The target is the Replication protein A 70 kDa DNA-binding subunit from Striga asiatica.

Target sequence: MARFFGTLADVNRATQPFLTLRVVCILESNFELQSNNNIQILFHDEHGSRINAIIRSPSVGLYQDVFKLGKVYVIHNYNVEFNNQRINTTGNRWMLVLNSRTKIYSRAMETFHQH

Starting minibinder sequence: SKEKKYLKQAKEAVEIFEDVLKQGKVDDLLDDLKEYKKEFKKEGKGFKKAFKYYLGELNRLEKAFEKAKNQ

Predicted complex (target, then binder):
């Protein structure tokens, strides 16, 4: 079965296809003396489903200029965790965790043509 | 239909691999391309003309990835 490429509806701990996602919002948590700096990104897929992604130390530096607001990316080799954030505006039970093994590729924005 | 969904996925896959080739990031995805082609062959045999077209595109992309990797 070719489950190589999918949407957020396909995502869980067992199933992690290549995802095509648009960046909605980027939030950086930068605590001057904290070892837990992170980057959080709100994505949506072509169907409008949303998910939060987190990048934790020590991976934060790898992502400083990777994602841009409104741009579309293909994301592969991420981890999935249950979203236990205090405020979960996505409605998605899952959260993506991006790290040094995660691969990010730019796509043209027209790939998100809604039909 | 199952065929329509399958072929849409193949079109998207080819587009992604093409974009990766343009970006020069072939080292990371060559093995994935090979694995996708293997799965495509298993599932696509019943979709005659479109199967041959997309298999041809995947073969072309694999060769292009290998060439770019050696640069």
């Amino acid at each position: 079965m070719a489950r190589f490429f999918g949407t957020l509806a396909d995502v869980n701990r067992a199933t992690q296809p290549f995802l095509t996602l648009r960046v909605v919002c980027i939030l950086e948590s930068n605590f001057e003396l904290q070892s837990n700096n992170n980057i959080q990104i709100l994505f949506h897929d072509e169907h409008g489903s949303r998910i939060n992604a987190i990048i934790r130390s020590p991976s934060v530096g790898l992502y400083q200029d990777v994602f841009k607001l409104g741009k579309v990316y293909v994301i592969h080799n991420y981890n999935v965790e249950f979203n236990n954030q205090r405020i979960n505006t996505t409605g998605n039970r899952w959260m993506l965790v991006l790290n040094s093994r995660t691969k990010i590729y730019s796509r043209a924005m027209e790939t998100f043509h809604q039909h | 239909s199952k065929e329509k969904k399958y072929l849409k996925q193949a079109k998207e896959a080819v587009e992604i691999f093409e974009d990766v080739l343009k970006q020069g990031k072939v080292d990371d995805l060559l093995d994935d391309l090979k694995e996708y082609k293997k799965e495509f062959k298993k599932e696509g045999k019943g979709f005659k003309k479109a199967f041959k077209y997309y298999l041809g595109e995947l073969n072309r992309l694999e060769k292009a990835f290998e060439k770019a990797k050696n640069q």

All structures and binding outcomes here are computed predictions, not measurements.

## A tyrosine in the loop

Binder D28, in the loop between the two helices, forms a salt bridge with target K103. What does D28->Y do?

The mutation is predicted to be deleterious, and the starting design remains the baseline. The variant has no reliable modelled placement on the target. Tyrosine removes the negative charge and adds bulk, either of which could be the cause.

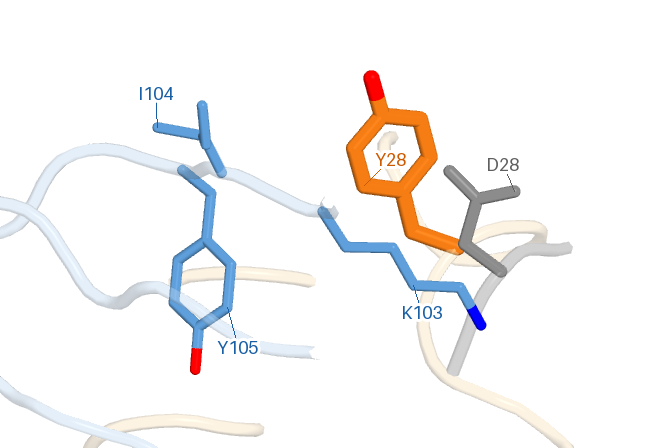
D28->Y is shown near target K103, I104 and Y105, with the old side chain gray, the new one orange and target residues blue. The close-ups each come from a single predicted structure, whose polar contacts are dashed; the discussion ignores those that don't recur across predictions.

## Size at position 13

Binder A13, in helix 1, lies against target F5. How does A13->L fare?

Predicted affinity falls, so alanine stays. With no dependable model of the complex, the reason is uncertain, but leucine may be too large for the space beside the F5 ring.

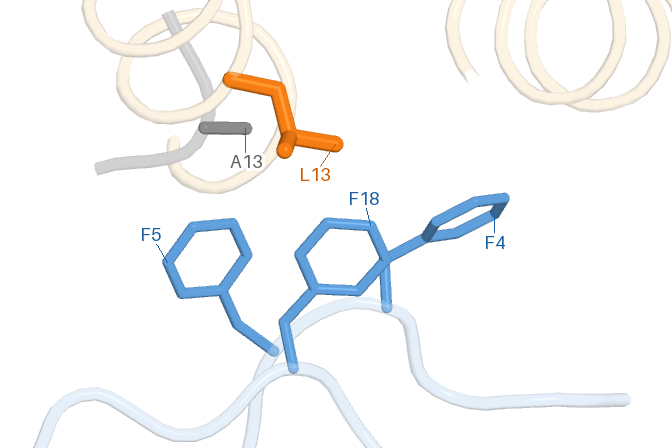
A13->L is shown with target F4, F5 and F18.

## Acids on helix 1

Binder E15 pairs with target R107, and binder V20 rests on target Y105. What follows from E15->D/V20->E?

The pair is computed to be unfavorable and is dropped. The binding geometry becomes uncertain. Replacing a hydrophobic contact with a charge could be costly, though its effect cannot be separated from shortening the acid at 15.

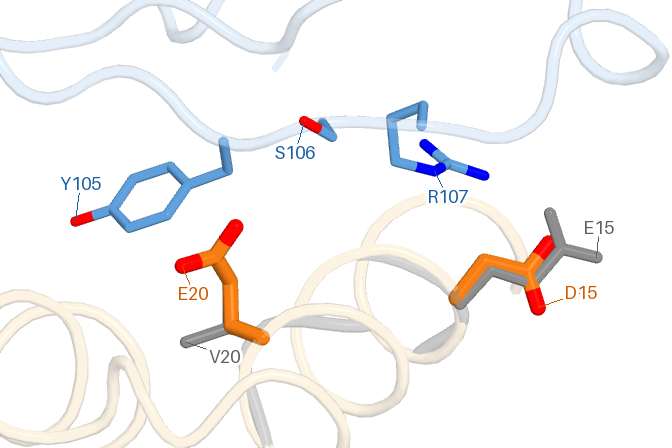
E15->D/V20->E, laid onto the baseline's pose, is shown with target Y105, S106 and R107.

## Leucine at position 15

E15->L removes the charge that binder E15 offers target R107. Does it matter?

The mutation is predicted to be neutral, and the baseline is unchanged. L15 only grazes R107, while binder Y6 picks up target M1. This salt bridge seems dispensable, perhaps because binder D19 can also pair with R107.

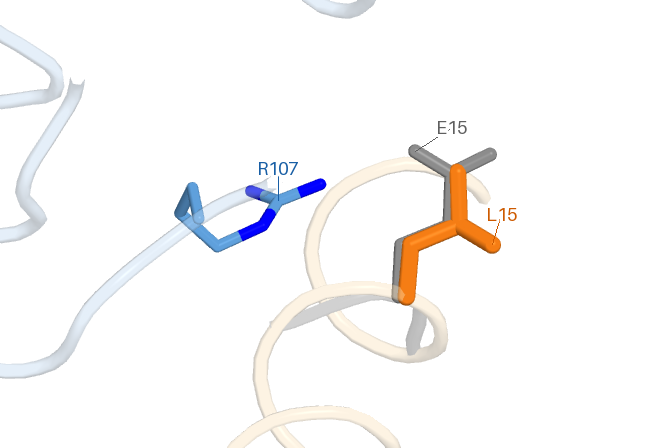
E15->L is shown beside target R107.

## Around the loop

Binder K25 leans on target Y105, and binder D28 pairs with target K103. Binder D32, in helix 2, touches target F4 and F18 and hydrogen-bonds to H76. What about K25->F/D28->G/D32->S?

This variant is predicted to weaken binding and is set aside. It cannot be placed on the target with confidence. Losing both acids near K103 and H76 is a plausible cause, but no mutation is isolated.

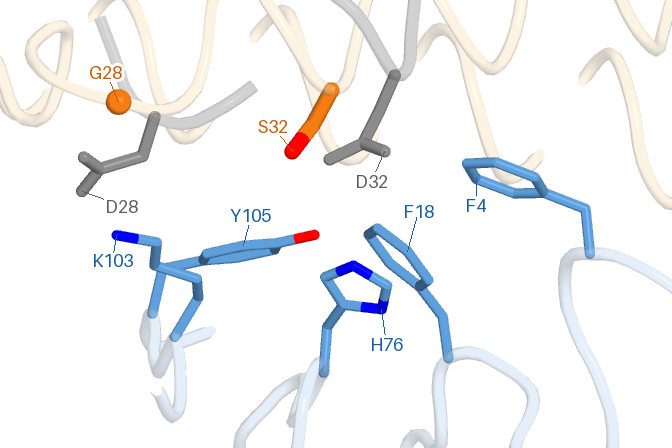
D32->S and D28->G are shown with target F4, F18, H76, K103 and Y105.

## Arginine and isoleucine

E15->R/K25->I replaces the binder's E15, a partner of target R107, and K25, which lies along target Y105. What is the result?

The combination is predicted to be harmful and is not kept. No trustworthy arrangement emerges. R15 might be repelled by R107, or branched isoleucine might suit the loop less well than flexible lysine.

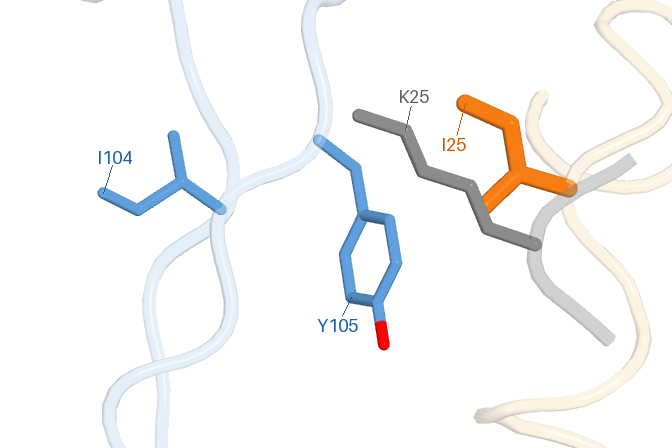
K25->I is shown near target I104 and Y105.

## Leucine and phenylalanine

Binder I16 contacts target F5, V74 and R107, while binder Y36 contacts target F4 and F5. How does I16->L/Y36->F compare?

Predicted affinity rises, and this becomes the baseline. L16 keeps F5 and V74 and reaches F18 and Y105 in place of R107, while F36 retains only F4. Binder Q9 gains a hydrogen bond to the target's F4 backbone. Leucine's shape may fit the hydrophobic patch better, and dropping the hydroxyl may suit the aromatic surface, but the credit cannot be divided.

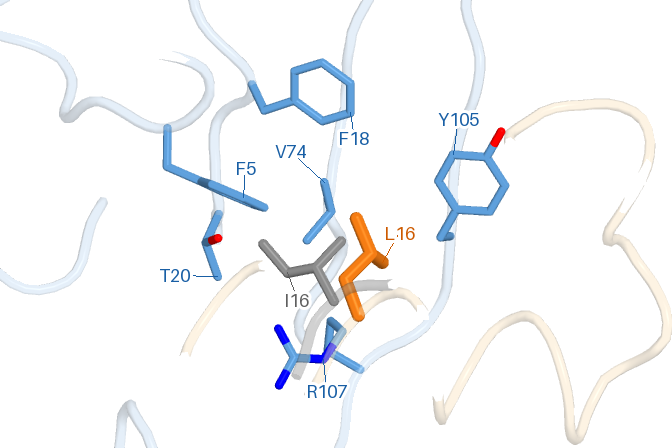
I16->L is shown among target F5, F18, T20, V74, Y105 and R107.

## Moving charges

Binder L16 sits in that hydrophobic patch, D28 pairs with target K103, and E39 hydrogen-bonds to the backbone of target M1. What does L16->E/D28->F/E39->W do?

It is predicted to be strongly deleterious and is discarded. The modelled complex is too uncertain to read. Burying a carboxylate among hydrophobic side chains is a likely cost, possibly compounded by the other mutations.

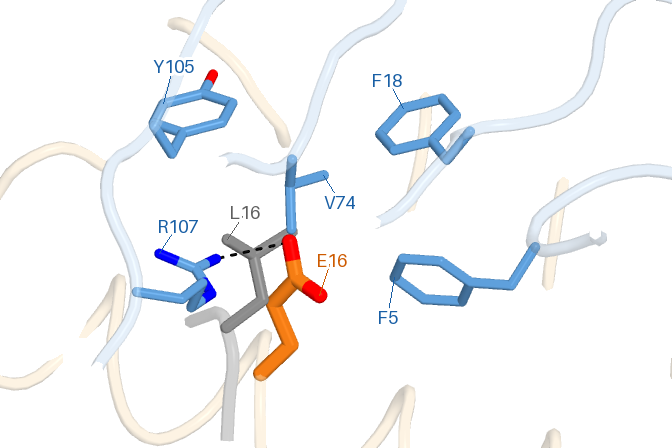
L16->E is shown with target F5, F18, V74, Y105 and R107.

## Facing the phenylalanines

Binder A13, D32 and F36 touch target F5, F18 and F4, respectively. How does A13->V/D32->Q/F36->Y turn out?

It is computed to be unfavorable, so the baseline holds. All keep their partners and V13 adds F4, but binder Q9 loses its hydrogen bonds to the target's F4 and F5 backbone, and binder K8 its salt bridge to target E46. The larger side chains may nudge the binder out of position.

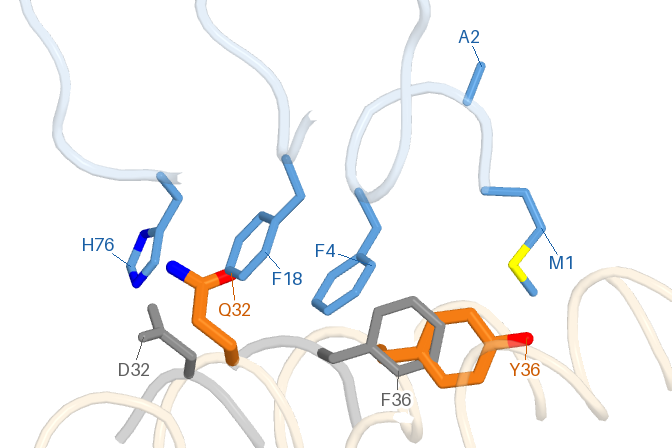
D32->Q and F36->Y are shown with target M1, A2, F4, F18 and H76.

## Along helix 1

Binder K2 brushes target M1, E12 lies against target F5, and E15 pairs with target R107. What happens with K2->E/E12->I/E15->S?

The variant is predicted to strengthen binding and becomes the baseline. E2 has no lasting contact, I12 touches target F5, Q114 and H115, and S15 hydrogen-bonds to R107 and Q114. Isoleucine probably suits the F5 ring better than an acid does, while serine offers a compact polar partner, although neither is tested alone.

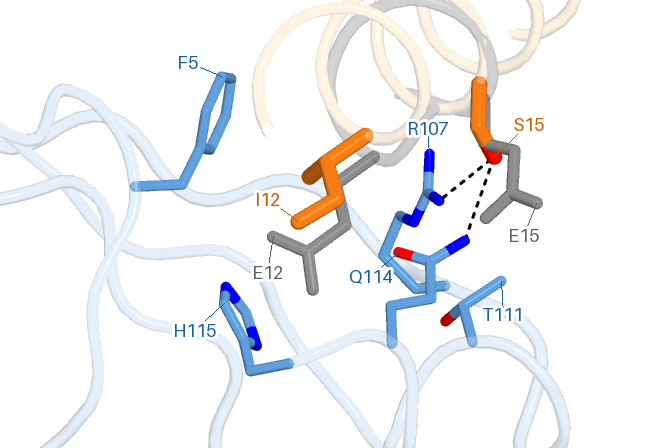
E12->I and E15->S are shown with target F5, R107, T111, Q114 and H115.

## Revisiting 15 and 16

Binder S15 hydrogen-bonds to target R107 and Q114, L16 contacts target F5, F18, V74 and R107, and E18 has no regular partner. What comes of S15->E/L16->I/E18->K?

Predicted affinity falls, and the variant is dropped. E15 makes only glancing contact with R107, I16 loses F18, and K18 finds no partner. The result fits a preference for serine, leucine or both.

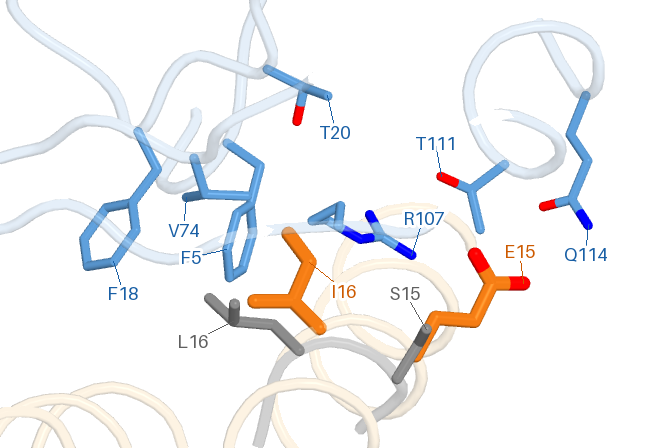
L16->I and S15->E are shown with target F5, F18, T20, V74, R107, T111 and Q114.

## Glycine, valine and histidine

Binder A13 touches target F5, L29 touches target F18 and Y105, and E39 now only skims target M1. How does A13->G/L29->V/E39->H fare?

It is predicted to be beneficial and is the new baseline. G13 and V29 make little contact, but H39 settles against target A2 and F4. Binder L16 regains target Y105, D32 meets H76, and the D28 backbone hydrogen-bonds to K103, while I12 loses Q114 and H115. Smaller residues may let the helices seat differently, or the histidine ring may supply the gain.

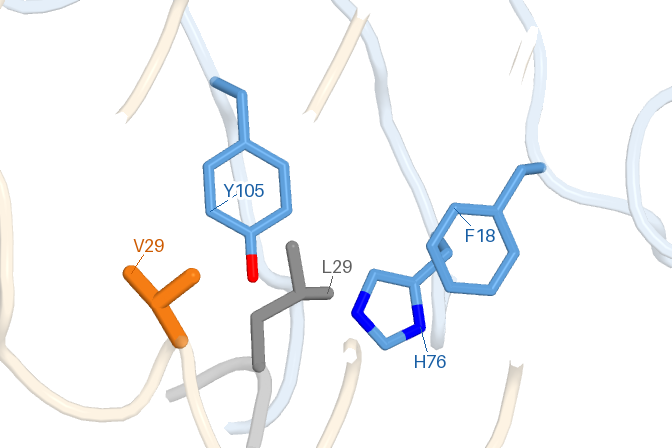
L29->V is shown with target F18, H76 and Y105.

## A ring at position 16

Binder Q9 hydrogen-bonds to the backbone of target F4 and F5, L16 contacts target F5, V74, Y105 and R107, and F36 contacts F4 and F5. What does Q9->N/L16->F/F36->Y do?

It is computed to be highly unfavorable and is not kept. F16 adds F18 and Y36 keeps its partners, but N9 loses the bond to F4, and binder D32 loses contacts with target H76 and Y105. Asparagine may be too short, or the ring at 16 may push helix 2 away.

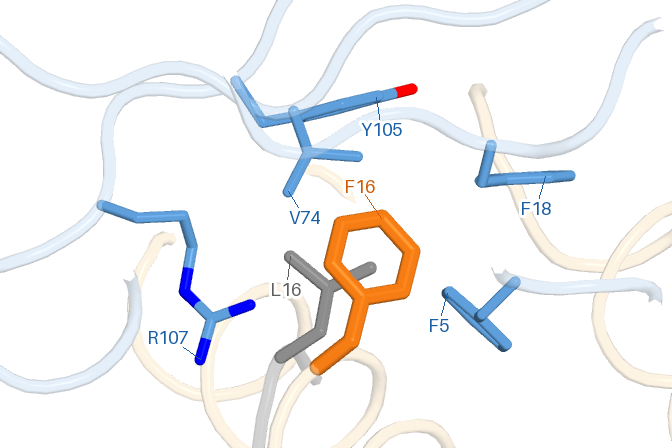
L16->F is shown among target F5, F18, V74, Y105 and R107.

## Tryptophan and isoleucine

Binder Q9 bonds to the backbone of target F4 and F5, and binder F36 meets their rings. What about Q9->W/F36->I?

Predicted affinity falls sharply, leaving the baseline in place. W9 touches F5 without the hydrogen bonds, I36 still reaches both rings, and binder D32 loses contact with target H76. Glutamine's amide can both donate and accept hydrogen bonds, so its loss is a likely cause, though I36 may contribute.

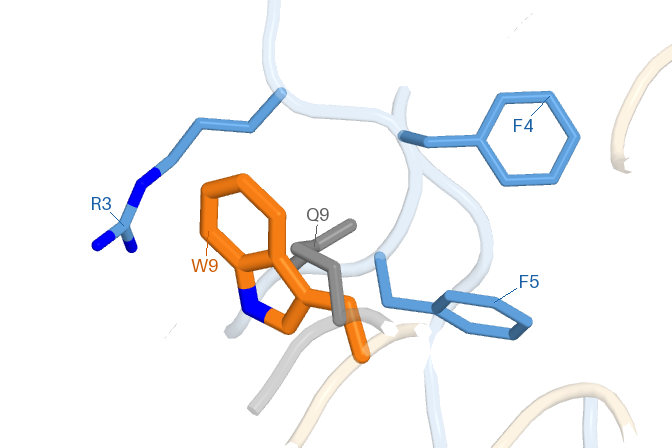
Q9->W is shown with target R3, F4 and F5.

## Position 40

Binder F40, in helix 2, has no persistent contact with the target. What effect does F40->L have?

The mutation is predicted to be helpful and joins the baseline. L40 also stays clear of the target, so its own contacts do not explain the result. Elsewhere, binder Y6 gains target M1, Q9 gains R3, and H39 hydrogen-bonds to the A2 backbone, while D32 loses some contact with Y105. A shift in how the helices fit together is one possibility.

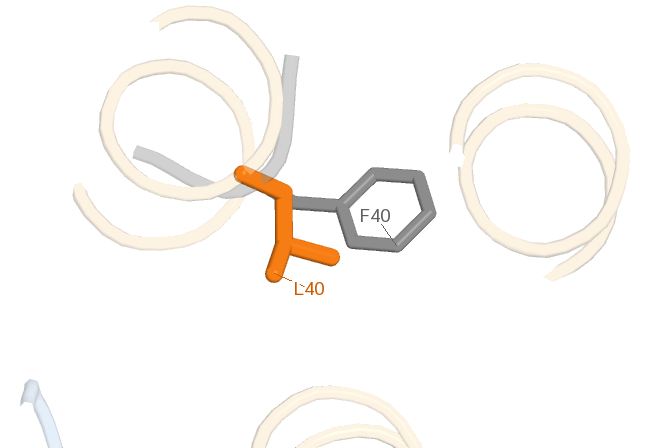
F40->L is shown with no target residue near enough to be drawn.

## Near the target's N-terminus

Binder Y6 touches target M1, while binder H39 lies against target A2, R3 and F4 and hydrogen-bonds to the A2 backbone. How does Y6->W/H39->F compare?

The pair is predicted to be harmless but no improvement, so the baseline stands. W6 loses M1, and F39 keeps its neighbors without the hydrogen bond. Binder D19 and Q23 gain contacts along target S106 to A108, which may offset those losses.

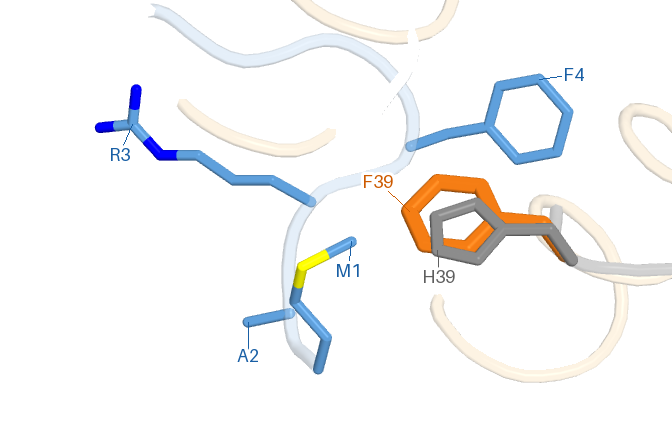
H39->F is shown with target M1, A2, R3 and F4.

## The resulting design

The best design is the F40->L variant, carrying K2->E/E12->I/A13->G/E15->S/I16->L/L29->V/Y36->F/E39->H/F40->L. It is predicted to bind far better than the start, with a confidently modelled interface.

Final sequence: SEEKKYLKQAKIGVSLFEDVLKQGKVDDVLDDLKEFKKHLKKEGKGFKKAFKYYLGELNRLEKAFEKAKNQ

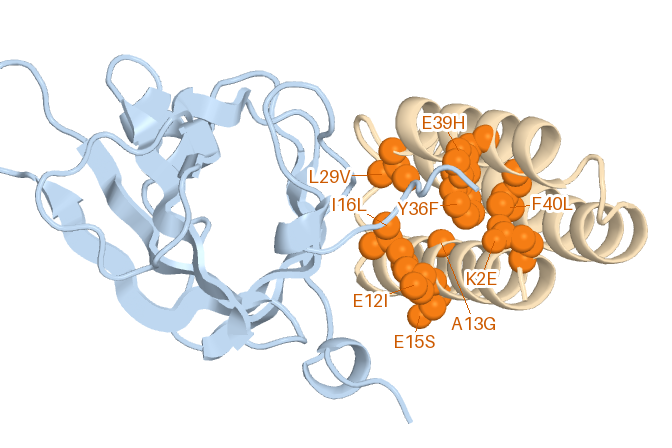
The whole final complex is shown with the target pale blue, the binder pale orange and side chains that differ from the start as orange spheres.

## What this target favors

The predictions favor hydrophobic side chains against target F4, F5, V74 and Y105: isoleucine at binder position 12, leucine at 16, valine at 20 and phenylalanine at 36. Small residues suit 13, a ring suits 39, and leucine at 40 appears to help indirectly.

Around this patch, the predictions favor polar partners. Binder Q9 bonds to the backbone of target F4 and F5, S15 and D19 engage target R107, and D28 and D32 serve the region of target K103, H76 and Y105.

They argue against bulk at binder position 13, acids at 16 or 20, a large ring at 16, and replacing Q9, K25, D28 or D32. Most of these preferences come from combined mutations, and only A13->L, D28->Y, E15->L and F40->L are tested alone.